Mutating an antibody against methionine–tRNA ligase

The target was a bacterial methionine–tRNA ligase, or possibly one domain of it: MISMIRELIEKNYIQCQNFDKLDMRVGQIIEAEKVEKSNKLLKIQVDLGFEKKQIVSCIAKSVRPQKLIGKKVIVVANLKPAKLMGIESQGMILACGEQDDDLEIPFIKDKEIGSIVS

The starting antibody Fv, numbered sequentially along each chain, was: VH: EVQLVESGGGLVKPGGSLRLSCAASGFTFSGKSMNWVRQAPGKGLEWVGRIKHEKKGFPTDYAAPVKGRFTISRDDSKNTLYLQMNSLKSEDTAVYYCTTYRLIGYFIFKPFYWGQGTLVTVSS VL: QSVLTQPPSVSGAPGQRVTISCTGSSSNIGEDNQVYWYQQLPGTAPKLIIYGNDELPSGVPDRFSASKSGPSASLAITGLQAEDEADYYCQSEDIDDDDRMVFGTGTKVTVL

Structure prediction before any mutation:
């Protein structure tokens, strides 16, 4: 039996089919504001073309909301809705970083809203 | 795996100095704010200070009892956090821990990780 | 420096439920703060048992639970066992003080 298959399992690898469960799309931010009485949360309205979504994100310490408006971002569109400080979040905007005051958001330059991300 | 290992504790006389180290591994040390926390024998946990990361210019902040006497620094090339303790007093006797968190759950949660601590004893 | 208030001690018989309160202010236990709980056995480092107000790290038994309401948080231990005898600390971060760590006064849990 091939030892490479066992090595993959030991490194917590996933199958490509598991990645296909994510519905990731290009979205354009149409509104962004700090959540009232929060220094950590932004409430964001994102246009996916085929629908609009409200997203609550823990990026306020890293990103000023005015800098997000009009930007195209990567959205995980099929997350189960959840509430953060009583506000419904219907997806997630991808970001990266190790510290909550130093997160970076990857932006999409020239793709249409609603485009598949893979 | 996140690991934090403190070292450099020992016995020192009042008025003396000591430098503690915290060796870090299993995460991107250079991007993280780092804390020092202490615990005197039979007492509770007490925040000592924090140093933020390079993108913020390494700002430091200290608890009032140690301000002006303790200095936090870091060497990101060595993944090492330092605590320089000067003008030591008997009330500085404690186990000293370094701690930081990692972001999980899409940056919502911040579980803290701790080292095992290093004992500093300030005694005549 | 701010501190969170805990009872000095609580006790219970094996199998019983005990709770530990943790009281702060709106700047350190409020809607924009997370509460943490630590278990500390003698001579050891604090062990994280609750983060994010009510989340359990992998390997922590589900007989530990926690909640937050207003300026207060609570840790509950059900099915109390002898190995639960330890010191327990709550912790938060103060949003008015640049998210500085703030610790509770500590509670000794005694198993009768």
């Amino acid at each position: 039996m091939i030892s490479m298959i066992r090595e993959l399992i030991e490194k917590n690898y996933i199958q490509c089919q598991n990645f296909d469960k994510l519905d990731m799309r290009v979205g354009q931010i149409i509104e962004a504001e700090k959540v009232e009485k929060s220094n950590k949360l932004l409430k964001i309205q994102v246009d996916l073309g085929f629908e609009k979504k409200q997203i609550v994100s823990c990026i306020a310490k890293s990103v000023r909301p005015q800098k997000l408006i009009g930007k195209k971002v990567i959205v995980v569109a099929n997350l189960k809705p959840a509430k953060l400080m009583g506000i419904e979040s219907q997806g997630m905007i991808l970001a990266c970083g190790e510290q909550d005051d130093d997160l970076e958001i990857p932006f999409i330059k020239d793709k249409e809203i609603g485009s598949i991300v893979s | 795996e996140v690991q934090l290992v403190e070292s450099g504790g020992g016995l020192v006389k009042p008025g003396g100095s000591l430098r503690l180290s915290c060796a870090a591994s299993g995460f991107t040390f250079s991007g993280k704010s780092m804390n020092w926390v202490r615990q005197a024998p039979g007492k509770g946990l007490e925040w000592v200070g924090r140093i933020k990361h390079e993108k913020k210019g390494f700002p430091t902040d200290y608890a009032a009892p140690v301000k002006g006497r303790f200095t936090i620094s870091r060497d990101d090339s060595k993944n090492t956090l330092y605590l320089q303790m000067n003008s030591l007093k008997s009330e500085d006797t404690a186990v000293y821990y370094c701690t930081t968190y990692r972001l999980i759950g899409y940056f919502i949660f911040k579980p803290f990780y701790w080292g095992q601590g290093t004992l500093v004893t300030v005694s005549s | 420096q701010s501190v969170l208030t805990q009872p000095p001690s609580v006790s219970g018989a094996p199998g019983q439920r005990v709770t530990i309160s943790c009281t702060g202010s709106s700047s350190n236990i409020g809607e924009d703060n997370q509460v943490y709980w630590y278990q500390q056995l003698p001579g050891t480092a604090p062990k994280l048992i609750i983060y994010g107000n009510d989340e359990l790290p992998s390997g922590v038994p589900d007989r530990f639970s926690a909640s937050k309401s207003g300026p207060s948080a609570s840790l509950a231990i059900t099915g109390l066992q002898a190995e639960d005898e330890a010191d327990y600390y709550c912790q938060s971060e103060d949003i008015d003080d640049d998210d500085r760590m703030v610790f509770g006064t500590g509670t000794k849990v005694t198993v009768l």

All structures and binding outcomes here came from computer predictions of the complex, not from measurement.

Round 1. Two mutations came together: heavy-chain Lys32 to Val in CDR-H1 and Ile108 to Arg in CDR-H3. The lysine had hydrogen-bonded to target Gln99 and the Glu98 backbone, and the isoleucine had packed against target Cys58 and Leu84. Predicted binding improved, and the pair entered the baseline. Val32 rested on Glu98 and Gln99, while Arg108 only brushed the target around Ser57 and Ile93. Heavy-chain Thr100 and Leu103 gained hydrogen bonds to the target's Glu98–Gln99 loop, which may explain the gain, though neither mutation could be credited alone.

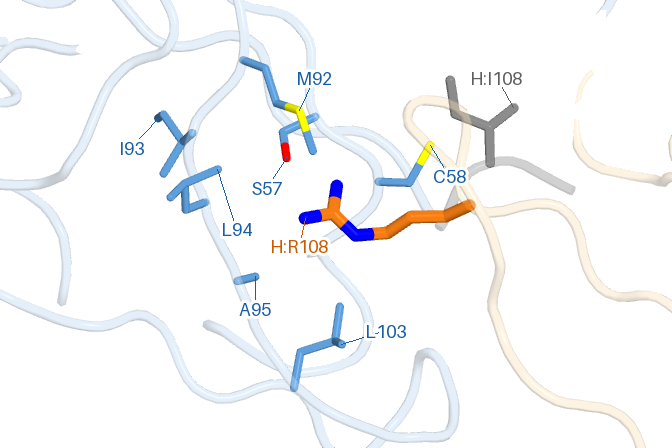
Heavy-chain Ile108 to Arg near target Ser57, Cys58 and Ile93, with the old side chain gray, the new one orange and target residues blue. Only one of the repeated predictions is pictured each time, with dashes for its possible hydrogen bonds; some don't hold up in repeat predictions, and the text doesn't count them.

Round 2. Next came heavy-chain Ser33 to Tyr in CDR-H1 and Lys55 to Asn in CDR-H2. The serine's backbone had hydrogen-bonded to target Gln99, and the lysine had leaned on target Asp102. The design ranked lower and was dropped. Tyr33 and Asn55 made hydrogen bonds to Asp101 and Asp102 respectively, but the antibody shifted and the backbone bond to Gln99 disappeared. The new bonds apparently did not make up for the disturbed fit.

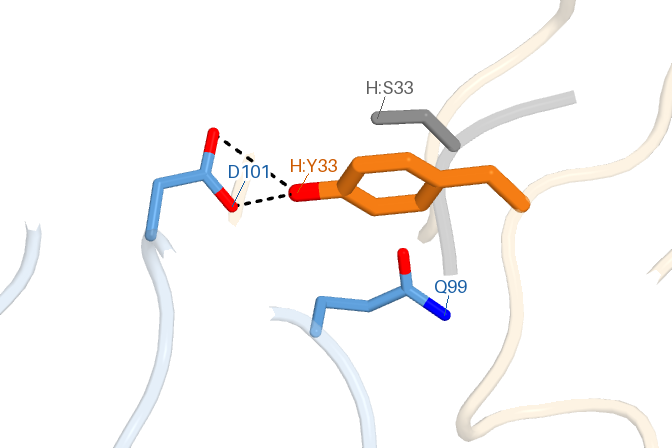
Heavy-chain Ser33 to Tyr beside target Gln99 and Asp101.

Round 3. This round paired heavy-chain Val32 to Thr with Arg102 to His in CDR-H3. The valine had packed on target Glu98 and Gln99, and the arginine had formed a salt bridge with Glu98. Predicted binding was reduced, so the baseline stood. Thr32 kept only Gln99, and His102 touched Glu98 without a salt bridge. Histidine is shorter and mostly uncharged, so either the lost charge pairing or the lost packing could have been responsible.

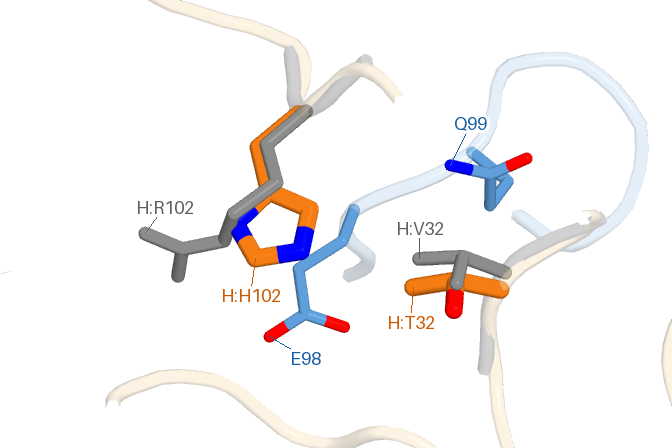
Heavy-chain Val32 to Thr and Arg102 to His with target Glu98 and Gln99.

Round 4. The mutation was heavy-chain Tyr106 to Arg in CDR-H3, where the tyrosine had lain against target Leu79 and Met92 and hydrogen-bonded to the Gly91 backbone. It was predicted to strengthen binding and was carried forward. Arginine kept those contacts and added bonds to the backbone of target Lys80 and Ser89, while heavy-chain Arg108 now bonded to target Ser57 and the Ile93 backbone. Arginine probably suited this spot because its stem can pack on nonpolar residues while its tip donates hydrogen bonds to several backbone carbonyls.

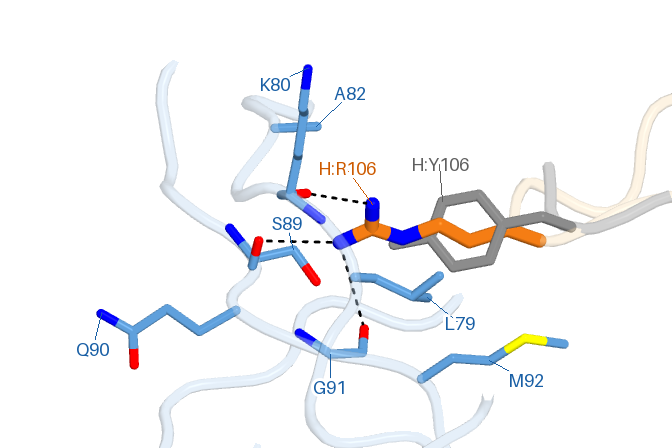
Heavy-chain Tyr106 to Arg among target Leu79, Lys80, Ser89, Gly91 and Met92.

Round 5. Heavy-chain Tyr101 to His altered a CDR-H3 residue that had hydrogen-bonded to target Asp100 and held target Gln99 through packing and a backbone bond. The variant was expected to be a weaker binder and was set aside. Histidine retained the Gln99 contacts but lost Asp100, as did heavy-chain Lys110, which had formed a salt bridge there. The shorter ring likely could not stand in for the tyrosine hydroxyl.

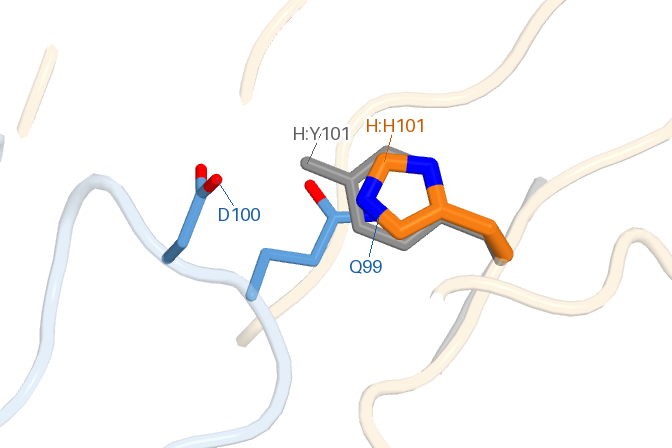
Heavy-chain Tyr101 to His next to target Gln99 and Asp100.

Round 6. Heavy-chain Tyr101 to Asn was combined with Arg102 to Lys. These neighbours had held target Gln99 and Asp100, and target Glu98, respectively. Predicted binding fell sharply, and neither mutation was kept. The complex could not be modelled reliably, so there were no new contacts to read. Lysine preserved the charge, but shortening both side chains may have loosened the grip on the target's acidic loop.

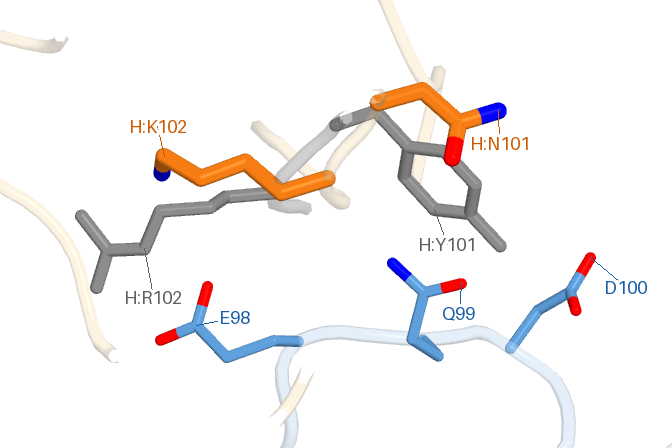
Heavy-chain Tyr101 to Asn and Arg102 to Lys with target Glu98, Gln99 and Asp100.

Round 7. Heavy-chain Pro111 to Ile in CDR-H3 came with light-chain Asp99 to Asn in CDR-L3. The proline had no consistent target contact, while the aspartate had formed salt bridges with target Lys40 and Lys61. This design was predicted to bind better and became the baseline. Ile111 also made no lasting contact, and Asn99 merely grazed Lys61. Heavy-chain Arg106 and Phe107 gained packing on target Ala82 and Ser89 respectively, though other contacts vanished. The contacts did not clearly explain the gain; removing proline's backbone constraint may have let CDR-H3 settle differently.

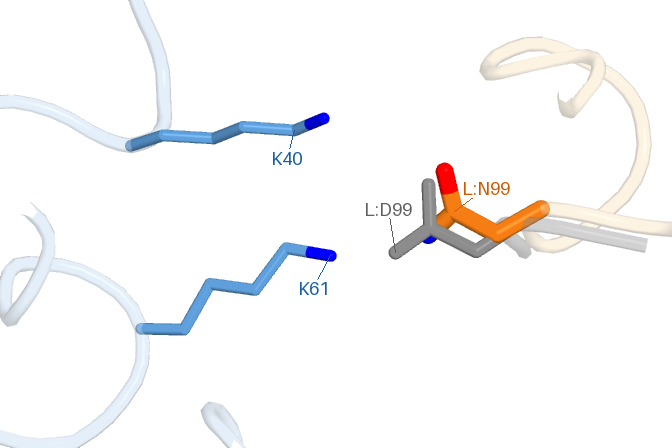
Light-chain Asp99 to Asn near target Lys40 and Lys61.

Round 8. Light-chain Asp32 to Val changed a CDR-L1 residue that had hydrogen-bonded to target Ser38 and the Asn39 backbone, and through its own backbone to Lys40. The design ranked far lower and was discarded. Valine packed against target Ser38 and Met85 but made none of those bonds. This polar target loop seemed to need hydrogen bonding that a nonpolar side chain could not supply.

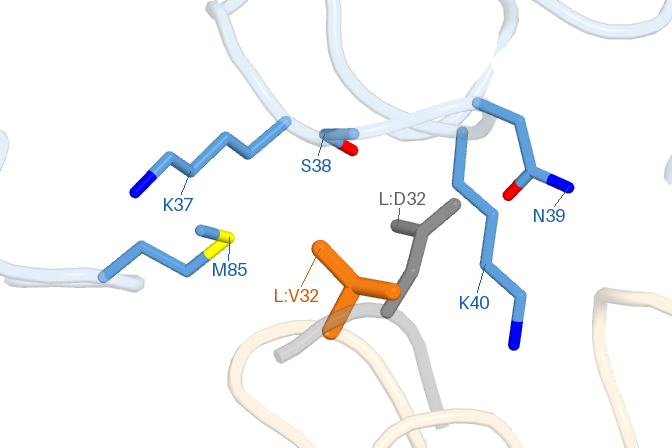
Light-chain Asp32 to Val with target Ser38, Asn39, Lys40 and Met85.

Round 9. Heavy-chain Tyr101 to Phe was tried with Phe107 to Ser, also in CDR-H3. The tyrosine had engaged target Gln99 and Asp100, and the phenylalanine had covered Ala82, Leu84 and Ser89 on the target's strands. Predicted binding was greatly reduced, leaving the baseline in place. The antibody moved, Phe101 lost Asp100, and Ser107 made only a glancing contact with target Cys58. Both the missing hydroxyl and the missing ring plausibly contributed.

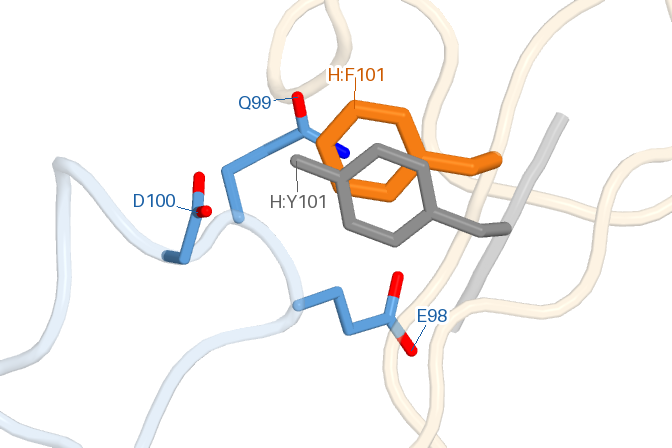
Heavy-chain Tyr101 to Phe beside target Glu98, Gln99 and Asp100.

Round 10. Both mutations lay in CDR-H3: heavy-chain Gly105 to Lys and Lys110 to Ile. The glycine had skimmed target Met92, and the lysine had a salt bridge to target Asp100 while sitting near the like charge of target Lys61. The pair was predicted to weaken binding severely and was dropped. Lys105 found no stable partner, Ile110 hardly reached Asp100, and the antibody shifted, pulling heavy-chain Arg106 off target Leu79, Lys80 and Ala82. Losing either glycine's flexibility or the salt bridge might have unseated the loop.

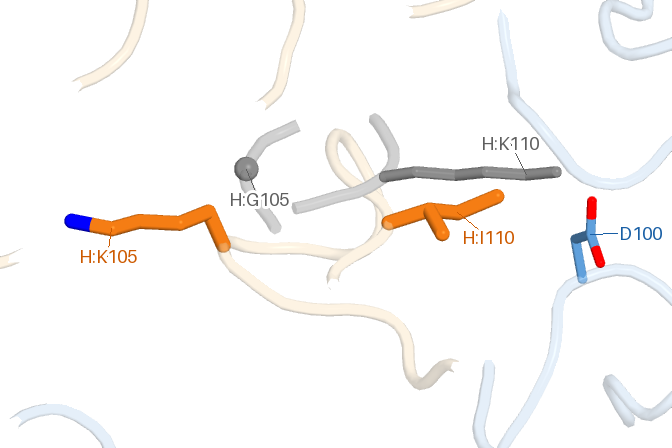
Heavy-chain Lys110 to Ile and Gly105 to Lys, shown with target Asp100.

Round 11. Heavy-chain Gly31 to Asp in CDR-H1 accompanied Arg106 to Ile. The glycine had lightly touched target Glu98 and Gln99; the arginine had packed on target Leu79 and Ala82 and bonded to the Lys80 and Ser89 backbone. The result was expected to be a much weaker binder and was not adopted. Ile106 packed only on target Met92, Asp31 lay against the similarly charged Glu98, and heavy-chain Thr28 and Val32 lost that glutamate. Lost hydrogen bonds and charge repulsion were both possible causes.

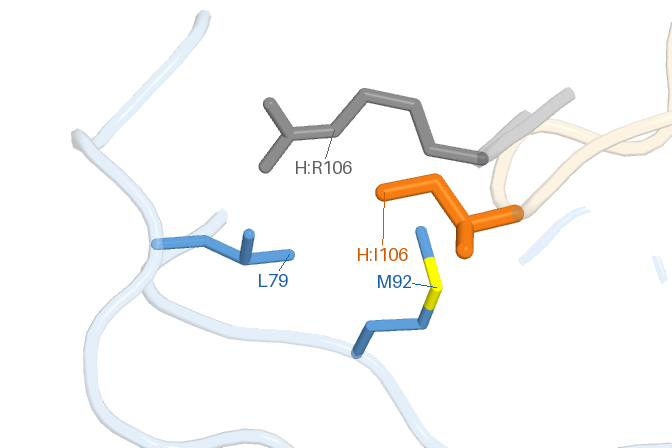
Heavy-chain Arg106 to Ile near target Leu79 and Met92, with the old binder laid onto the new pose.

Round 12. The same positions, with the same starting contacts, received heavy-chain Gly31 to Thr and Arg106 to Tyr. This variant also ranked far below the baseline, which was retained. Tyr106 packed on target Leu79 and Met92 without arginine's backbone bonds, consistent with round 4. Thr31 scarcely touched the target, yet heavy-chain Thr28 and Val32 again lost target Glu98, so even an uncharged side chain at position 31 may have disturbed CDR-H1.

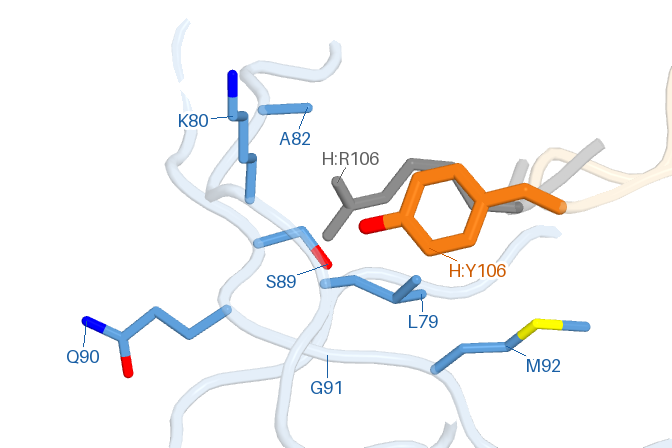
Heavy-chain Arg106 to Tyr among target Leu79, Lys80, Ala82, Ser89 and Met92.

Round 13. Heavy-chain Leu103 to Arg replaced a CDR-H3 residue that had nestled against target Gln99, Asp100 and the target's own Leu103. It was predicted to weaken binding drastically and was abandoned. No dependable binding geometry emerged. Despite the acidic residues nearby, the position probably called for compact nonpolar packing, with little room for a long, charged side chain.

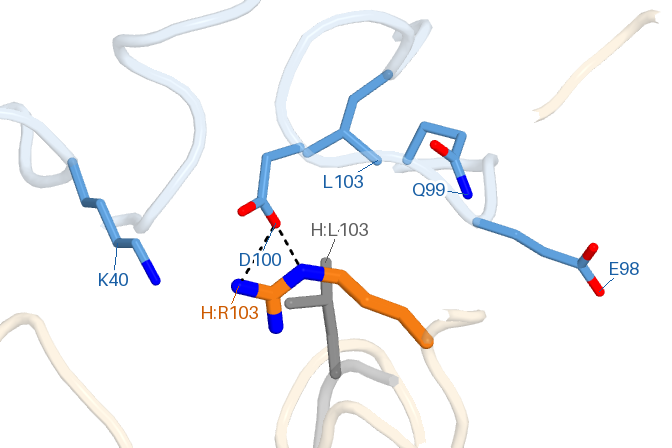
Heavy-chain Leu103 to Arg near target Lys40, Glu98, Gln99, Asp100 and Leu103.

Round 14. Heavy-chain Thr28 to Asp in CDR-H1 was paired with light-chain Asn33 to Tyr in CDR-L1. The threonine had packed on and hydrogen-bonded to target Glu98, and the asparagine had just reached target Lys40. Predicted binding was essentially unchanged, and the baseline stayed. Asp28 traded the hydrogen bond for a like-charge contact, while Tyr33 remained marginal. New salt bridges, from light-chain Glu93 to target Lys40 and light-chain Asp98 to target Lys61, may have offset the cost.

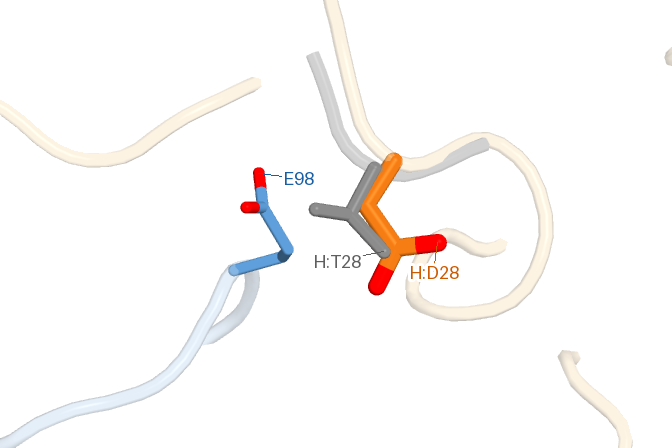
Heavy-chain Thr28 to Asp beside target Glu98.

Round 15. Heavy-chain Phe107 to Leu, on its own, replaced the ring lying across target Ala82, Leu84 and Ser89. The design was predicted to bind far worse and was not kept. Leucine reached only Leu84, the antibody shifted, and heavy-chain Arg106 and Arg108 lost their bonds to target Ser89 and Ser57 respectively. Being hydrophobic was apparently not enough: the broad ring seemed to fill this site and position its neighbours.

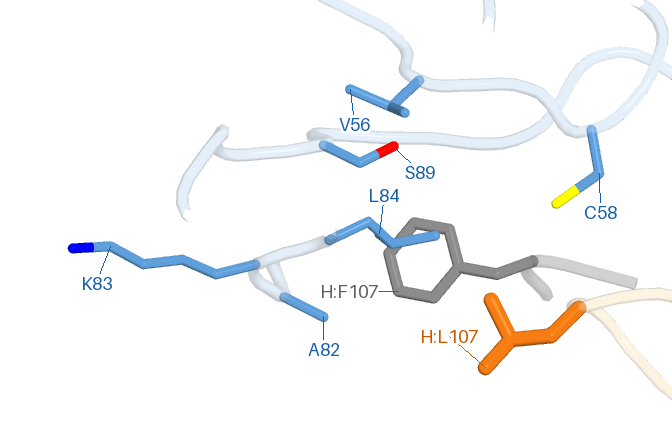
Heavy-chain Phe107 to Leu with target Cys58, Ala82, Leu84 and Ser89.

Round 16. Heavy-chain Phe107 to Leu returned with Ser33 to Asp, changing both that ring and the serine whose backbone had bonded to target Gln99. Predicted binding was greatly reduced, and the baseline held. The modelled placement was too uncertain to show contacts. An aspartate might have been repelled by target Asp101, but the leucine alone had already caused a large predicted loss.

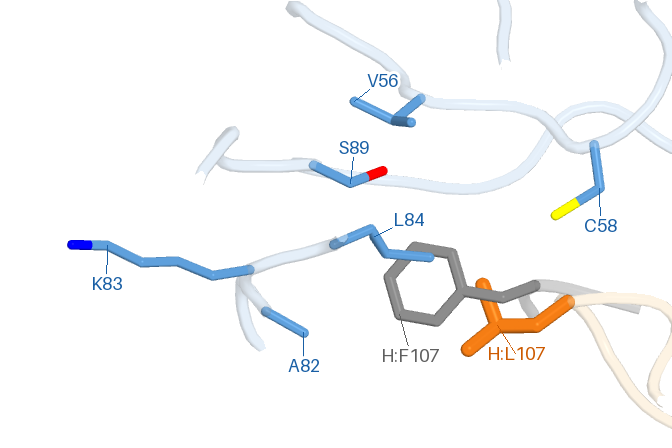
Heavy-chain Phe107 to Leu in this double mutant, with target Cys58, Ala82, Leu84 and Ser89.

Round 17. Heavy-chain Ser33 to Lys put a positive charge on the residue whose backbone had bonded to target Gln99. It ranked about level with the baseline and was not carried forward. Lysine kept that bond and added another to Gln99 and a salt bridge with target Asp101, while heavy-chain His53 switched its hydrogen bond from Asp101 to Asp102. The cost of stripping water from the charges may have cancelled the benefit.

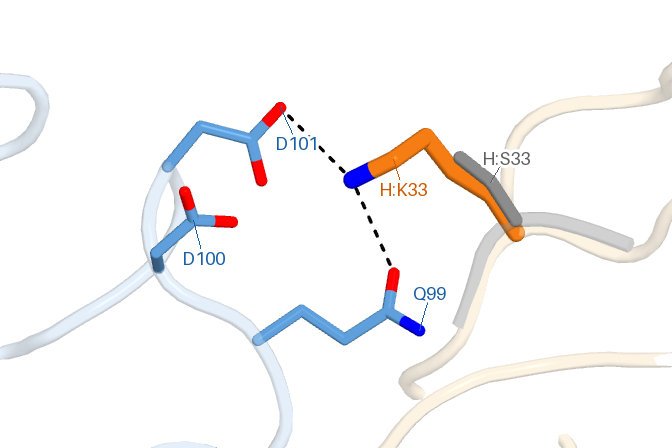
Heavy-chain Ser33 to Lys with target Gln99, Asp100 and Asp101.

The best design was the baseline from round 7, carrying heavy-chain Lys32 to Val, Tyr106 to Arg, Ile108 to Arg and Pro111 to Ile, plus light-chain Asp99 to Asn. It was predicted to bind far better than the starting antibody, with a confidently modelled interface.

Its sequence was: VH: EVQLVESGGGLVKPGGSLRLSCAASGFTFSGVSMNWVRQAPGKGLEWVGRIKHEKKGFPTDYAAPVKGRFTISRDDSKNTLYLQMNSLKSEDTAVYYCTTYRLIGRFRFKIFYWGQGTLVTVSS VL: QSVLTQPPSVSGAPGQRVTISCTGSSSNIGEDNQVYWYQQLPGTAPKLIIYGNDELPSGVPDRFSASKSGPSASLAITGLQAEDEADYYCQSEDIDDDNRMVFGTGTKVTVL

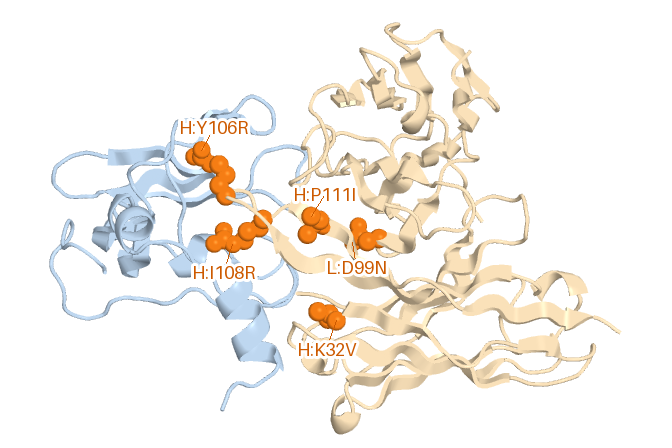
The whole final complex, with the target pale blue, the antibody pale orange and the side chains that differ from the start as orange spheres.

The predictions favored a binder that held three parts of this target. Along the acidic loop from Glu98 to Asp102, they favored heavy-chain Tyr101, with the reach to hydrogen-bond to Asp100, and compact, nonpolar heavy-chain Leu103. Heavy-chain Arg102 and Lys110 supplied salt bridges and Val32 supplied packing, though these were only changed alongside other mutations. Around target Leu79 to Ser89, the predictions favored a long hydrogen-bond donor, heavy-chain Arg106, beside a broad aromatic ring, Phe107, with Arg108 bonding to target Ser57 and Ile93 nearby. At target Ser38 to Lys40, they favored the short, polar light-chain Asp32.

The clearest things to avoid, by these predictions, were shrinking heavy-chain Tyr101 or Phe107, giving up Arg106, putting arginine at heavy-chain position 103 and making light-chain position 32 nonpolar. Replacing heavy-chain Gly31 or Gly105 was suspect, though never tested alone. Extra salt bridges did not guarantee a predicted gain; what mattered more appeared to be side chains that fitted their sites and kept CDR-H3 seated.